Student: One loop in the site on this target, a DUF218 domain-containing protein from Pseudomonadota, presents a phenylalanine right after a histidine and a proline.

The target sequence is: MKCLGVLSHLMSKDCILDDESVARSKLAIEQFSKDEYEFLITIGWAYRPDCATPISDVVRNFILENSEINESSIISLTSSRDTVGDAYYCLEYLHNLSMDEMHIVTSDYHVERVELIFNKIFNKFLSVKVIGASTEASNDASTLLHEKQSIDAFNDTFAQSDFSTINSIFSTLATKHPFYNGEIYPKILF

The starting minibinder is: MSEDEKFLEAIKKFLEEKGVSKPKYVDLSRGIAFVRIDDEEGMYKFEDGKLVLMTEEEVKAYIYQ

Folding the sequences together gives this model.
């Protein structure tokens, strides 16, 4: 059995998806119709102080408004603050289900980083396939620099981490990742 | 004038003041400019009509995102 996920990019202060989030969502709609998936996951928290809506819910609503996908087929995960959290919270949701594989839609320039992170966290729990939406940002030097910097930060932060269990992954986030350990955003509690 | 146009104008003004011909990079969607001044690279956010040097915490948040 397999599921599909779509990773969020950004939205405006009016909670309207940016063009890149729309491109990812449109590819996710197309992909969901081409293959047999148990459900579609949208993921991301209310990251804007000026928009109370989690971006996962904004993406979910876009998909419902722009496709024939049933409301019951879309699972919105609202706790993830970044790509590492995307992998953890997807795994936390999926690990008790009879799920063998997750396909993940993101931007084409982001595929390498998503593969690195999801393969490390999903490890032997689930297999992963990453699918890139074509973007103009793939030719932007600042985008490519950010991807490299973020990969280096991930590797440095988690070089010696124990990802063998759901609890060890949570503990690693809650102690080592500045988005989850209280350094930048509030510490996550189990 | 749109927020993007205000940002680009602020970049132009900042570069003229610093004697720099162009930024290294510009992220319009996040309102961030990367500017090298005298062999030192800094990240600047657009805030209240001007470029402001990002703090270490703001840079870290950008990198981890």

How do they meet?

Tutor: The binder's second helix lies against that loop and a target helix, while its first strand reaches the same helix further along. All structures and binding effects here are computed predictions, not measurements. Each design is compared with its parent, the best so far.

Student: What happens with aspartate in place of Arg30 and asparagine in place of Tyr62 in the binder?

Tutor: Predicted affinity decreases sharply. In the parent, Arg30 rests against target Leu10 and Tyr62 against target His146. The new design has no reliable docked position, so neither substitution can be singled out.

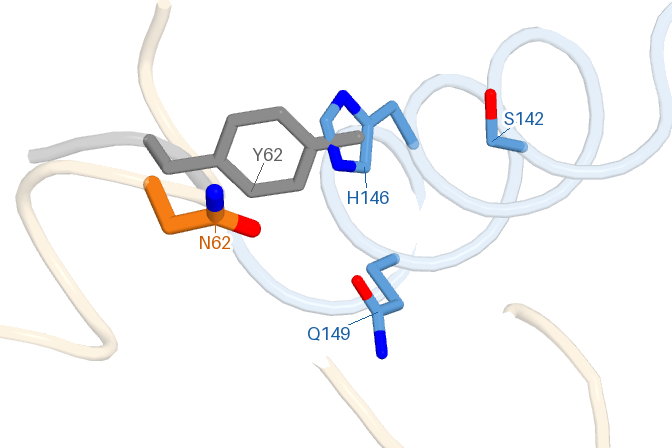
Asparagine in place of Tyr62, with the old side chain gray, the new one orange, and target Ser142, His146 and Gln149 blue. In every panel, a dashed line is a polar contact in that particular model; the text goes by what most predictions agree on, which may be fewer bonds.

Student: And glycine in place of Ser29?

Tutor: It is predicted to weaken binding greatly. This loop serine only grazes target Leu10, yet without it binder Tyr25 leaves target Ser142 and Leu145. Glycine's flexibility may unsettle the neighboring strand.

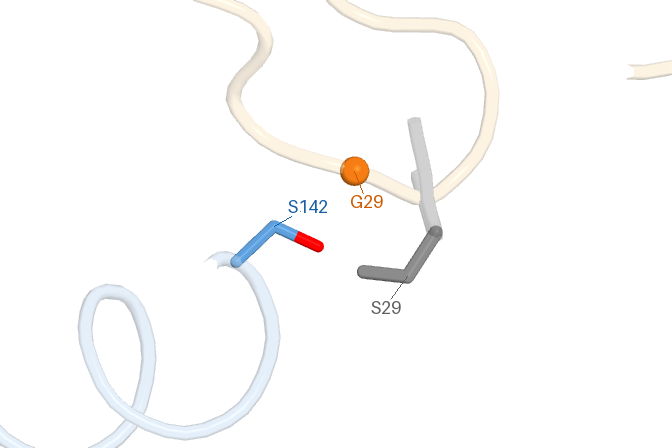
Glycine in place of Ser29 near target Ser142, with the old binder overlaid on the new pose.

Student: What about isoleucine in place of Leu28?

Tutor: Predicted binding is essentially unchanged, and the parent stays. Neither of these similar hydrophobic residues makes steady contact with the target.

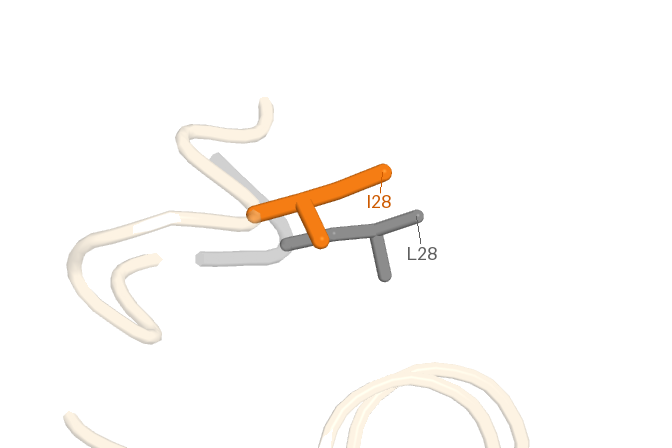
Isoleucine in place of Leu28, with no target residue close enough to show.

Student: Asparagine in place of Lys18, with arginine in place of Glu57?

Tutor: The pair is expected to enhance affinity and becomes the parent. Position 18 stays off the interface. Arg57 lies against target Ile184, as glutamate did, and binder Lys60 adds packing against its salt-bridge partner, target Glu183. A positive charge plausibly suits that acidic neighborhood, though neither substitution appears alone.

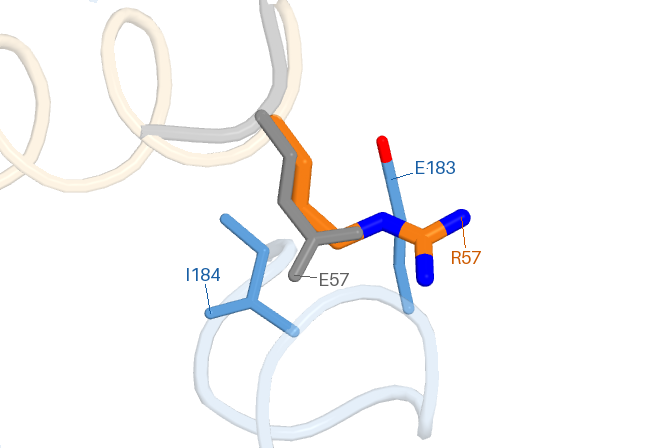
Arginine in place of Glu57, beside target Glu183 and Ile184.

Student: From there, tyrosine in place of Arg57 and glutamate in place of Lys60?

Tutor: The predicted effect is strongly negative. Tyr57 keeps the contact with target Ile184, packs against Glu183 and hydrogen-bonds to its backbone. But Glu60 trades the salt bridge for a like charge beside target Glu183. Repulsion is a likely contributor, although both positions change.

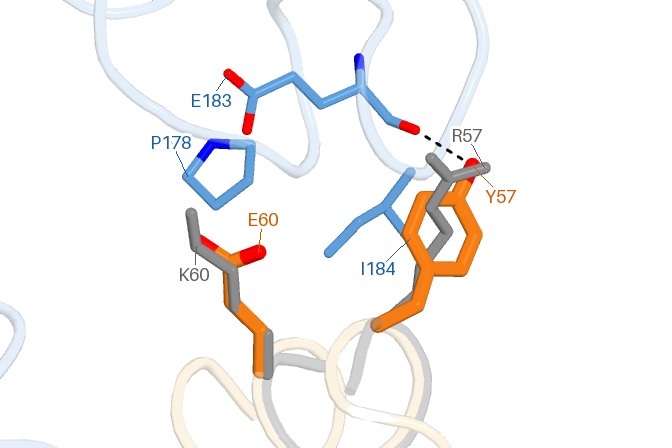
Tyrosine in place of Arg57 and glutamate in place of Lys60, with target Pro178, Glu183 and Ile184.

Student: How does leucine in place of Tyr64 fare?

Tutor: Predicted affinity falls steeply. The tyrosine touches target Ala153, Thr157, His177, Pro178 and Phe179, and hydrogen-bonds to Thr157. Leucine reaches only Pro178 and Phe179. Spanning the target's helix and loop seems to require a long ring with a polar tip.

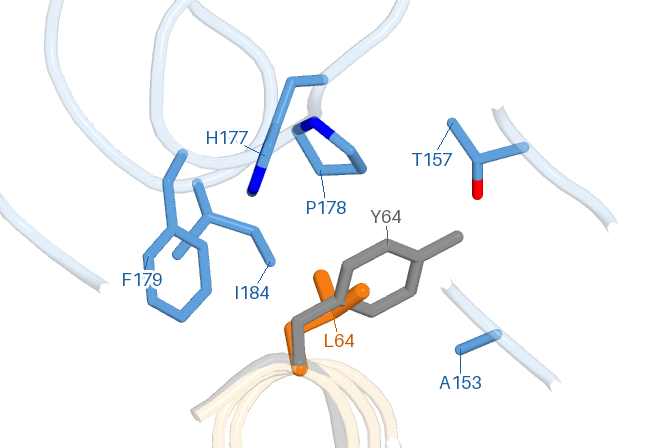
Leucine in place of Tyr64, amid target Ala153, Thr157, His177, Pro178, Phe179 and Ile184.

Student: Aspartate in place of Tyr62?

Tutor: Predicted binding is reduced. The hydrogen bond from this position's backbone to target His146 survives, but the packing against it disappears, as does binder Tyr25's contact with target Ala141. Binder Asp27 gains a hydrogen bond to target Ser142, and binder Arg30 meets His146, apparently without making up for the ring.

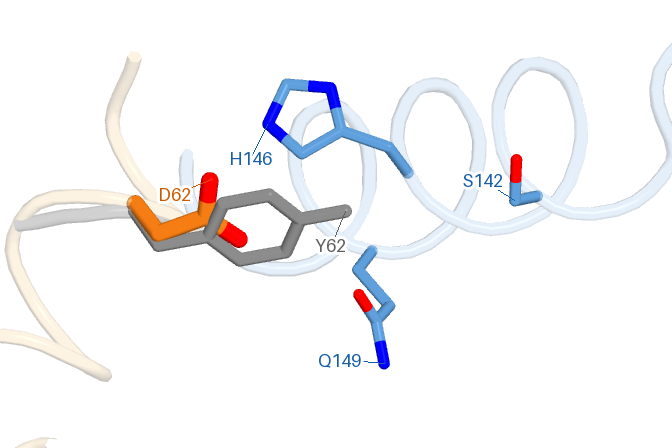
Aspartate in place of Tyr62, near target Ser142, His146 and Gln149.

Student: Phenylalanine in place of Tyr25?

Tutor: This is expected to reduce affinity. The ring still covers target Ser142 and Leu145 but no longer reaches Ala141, suggesting that the hydroxyl supplies useful extra reach.

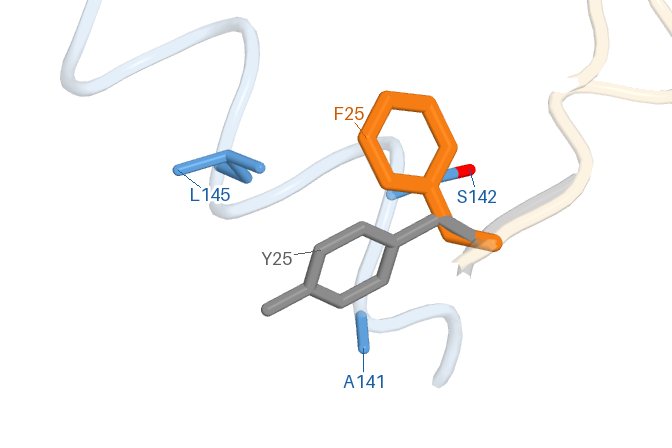
Phenylalanine in place of Tyr25, facing target Ala141, Ser142 and Leu145.

Student: And that substitution together with phenylalanine in place of Arg57?

Tutor: Predicted affinity decreases. Phe25 again misses target Ala141, while Phe57 moves from target Ile184 to Glu183, whose charge it cannot complement. Phe25 is unfavorable by itself, so the share of Phe57 is unclear.

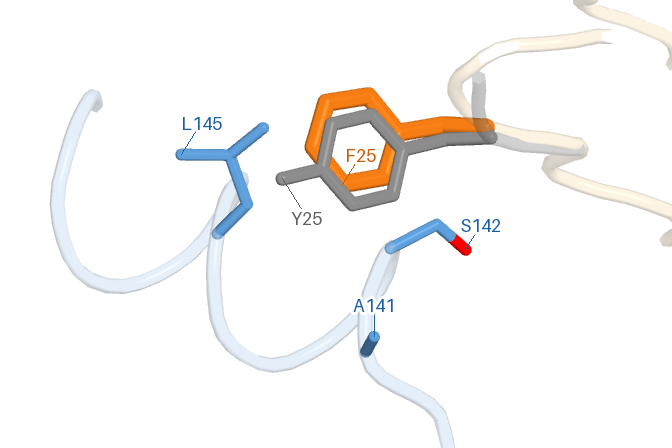
Phenylalanine in place of Tyr25 in the double substitution, with target Ala141, Ser142 and Leu145.

Student: Threonine in place of Val26, plus glutamate in place of Asp27?

Tutor: They are predicted to weaken binding markedly. The backbone hydrogen bond to target Ser142 passes from position 26 to 27. Binder Tyr25 loses target Ala141 and Leu145, and binder Ala61 loses target Phe179, so the strand may sit differently.

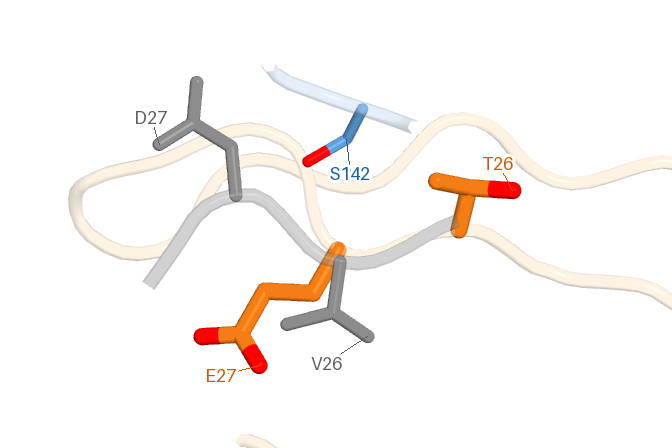
Threonine in place of Val26 and glutamate in place of Asp27, beside target Ser142.

Student: What of arginine in place of Tyr64 and methionine in place of Gln65?

Tutor: Predicted binding is much reduced, and the binder shifts. Met65 makes backbone hydrogen bonds with target Asp82, Thr83 and Val84 and nestles against Ala153, Phe154, Thr157, Phe158 and His177. Arg64 bonds through its backbone to target Arg113 and Ser150, but of the tyrosine's partners it keeps only Phe179. Binder Tyr25 and Lys60 also lose packing. The many new contacts apparently cannot replace the original arrangement.

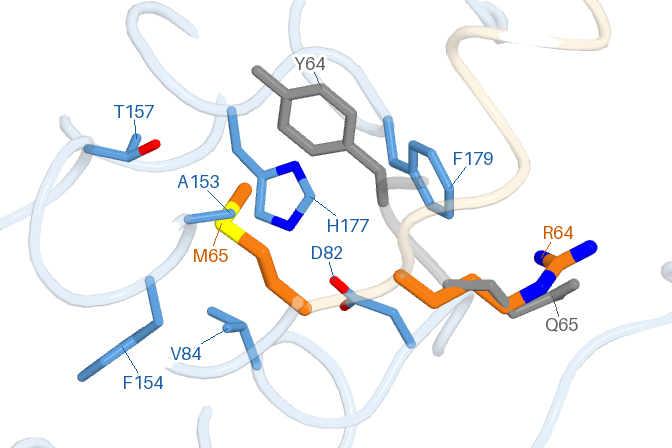
Arginine in place of Tyr64 and methionine in place of Gln65 near target Asp82, Val84, Phe154, Thr157 and Phe179, with the old binder overlaid on the new pose.

Student: Valine in place of Ile32?

Tutor: Predicted affinity increases, making this the new parent. Neither residue, on the binder's second strand, steadily touches the target, and binder Ala61 even loses target Phe179. The contacts do not explain the gain.

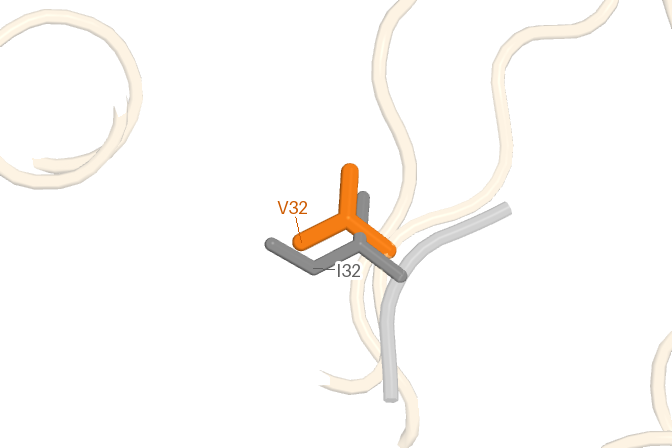
Valine in place of Ile32, with no target residue within drawing range.

Student: On that parent, glycine in place of Ser29 with arginine in place of Gln65?

Tutor: The predicted effect is heavily negative. Arg65 keeps its backbone hydrogen bond to target Arg113 but loses Ser150 and Phe179. Gly29 gives up the serine's light touch on target His9 and Leu10, and binder Tyr25 loses target Ala141, Ser142 and Leu145.

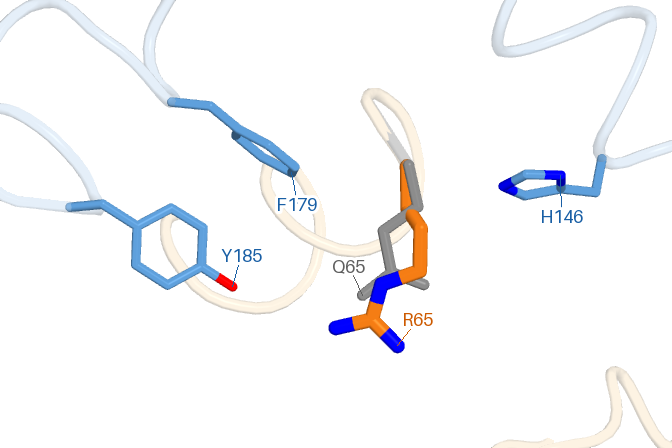
Arginine in place of Gln65, with target His146, Phe179 and Tyr185.

Student: Glycine in place of Ser29 with lysine in place of Glu56?

Tutor: Predicted affinity drops substantially. Position 56 has no lasting target contact either way. Gly29 forms a backbone hydrogen bond to target Ser142, but binder Tyr25 loses the same partners.

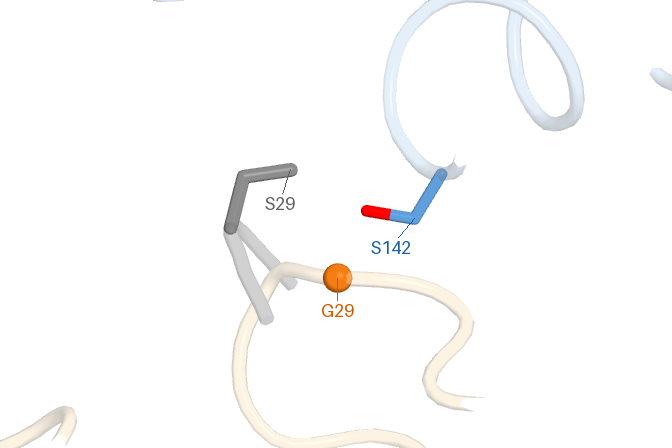
Glycine in place of Ser29 from the Lys56 design, near target Ser142, with the old binder overlaid on the new pose.

Student: Glycine in place of Ser29 with valine in place of Ile37?

Tutor: This is expected to reduce affinity greatly. Position 37 remains off the interface, while Gly29 again bonds to target Ser142 and binder Tyr25 comes away.

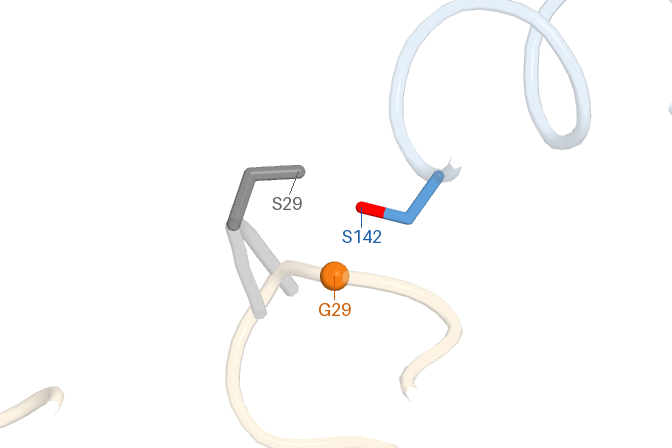
Glycine in place of Ser29 from the Val37 design, near target Ser142, with the old binder overlaid on the new pose.

Student: And glycine in place of Ser29 alone, on this parent?

Tutor: Predicted binding is far weaker. Gly29 has no steady target contact, and binder Tyr25 loses its packing. Glycine therefore suffices for a large loss without the accompanying substitutions, probably because the serine helps shape the loop that positions Tyr25.

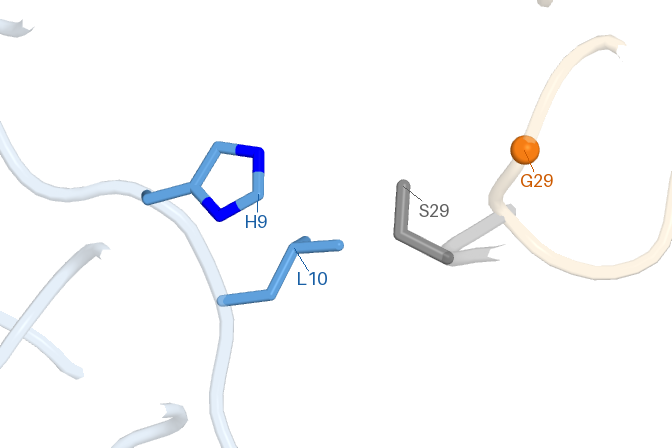
Glycine in place of Ser29, with target His9 and Leu10.

Student: Alanine in place of Asp27, alongside glycine in place of Ser29?

Tutor: The predicted effect is severely negative. Both original residues only brush the target, Asp27 at Ser142, but no dependable binding position emerges without them. The alanine's own effect cannot be separated.

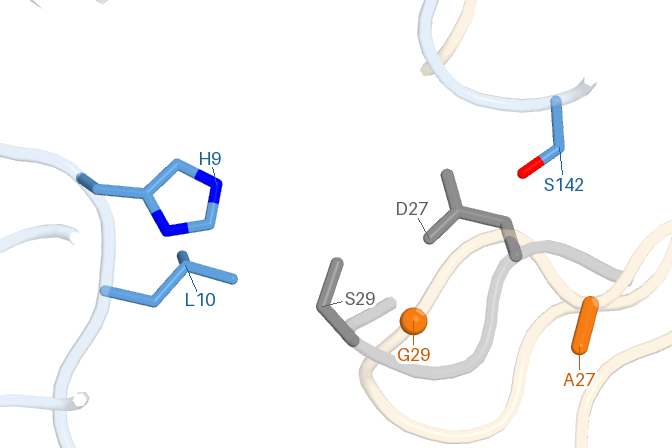
Alanine in place of Asp27 and glycine in place of Ser29, overlaid on the parent's pose near target His9, Leu10 and Ser142.

Student: Which design comes out best?

Tutor: The one carrying Asn18, Val32 and Arg57. Its predicted binding is much improved over the start, and its interface is modelled with confidence.

Its sequence is: MSEDEKFLEAIKKFLEENGVSKPKYVDLSRGVAFVRIDDEEGMYKFEDGKLVLMTEREVKAYIYQ

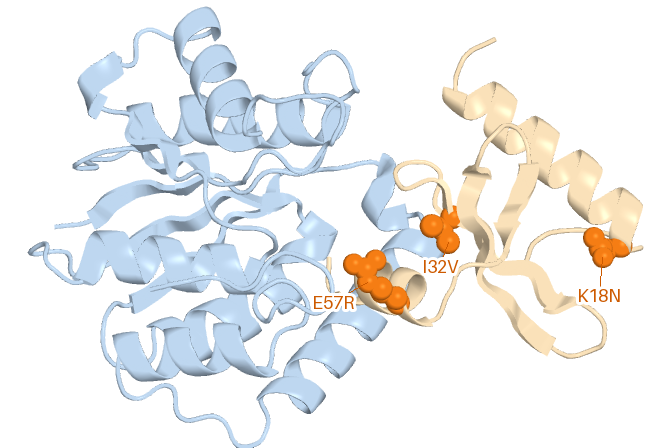
The final complex, with the target pale blue, the binder pale orange, and side chains that differ from the start as orange spheres.

Student: So what does this target want?

Tutor: The predictions favor tyrosine at binder position 64, bridging target Thr157 and the Phe179 loop; tyrosine at 25, covering target Ala141, Ser142 and Leu145; and a ring at 62 against target His146. Near target Glu183 and Ile184 they favor positive side chains: Lys60 for the salt bridge, and probably Arg57, which hydrogen-bonds to the backbone of both in the final model. Binder Val26, Ile63 and Gln65 add backbone hydrogen bonds, and binder Phe34 meets target Leu145. Away from close contact, serine at 29 and valine at 32 are preferred. The predictions argue against glycine at 29, smaller side chains in place of the interface tyrosines and, less certainly, negative charge facing target Glu183.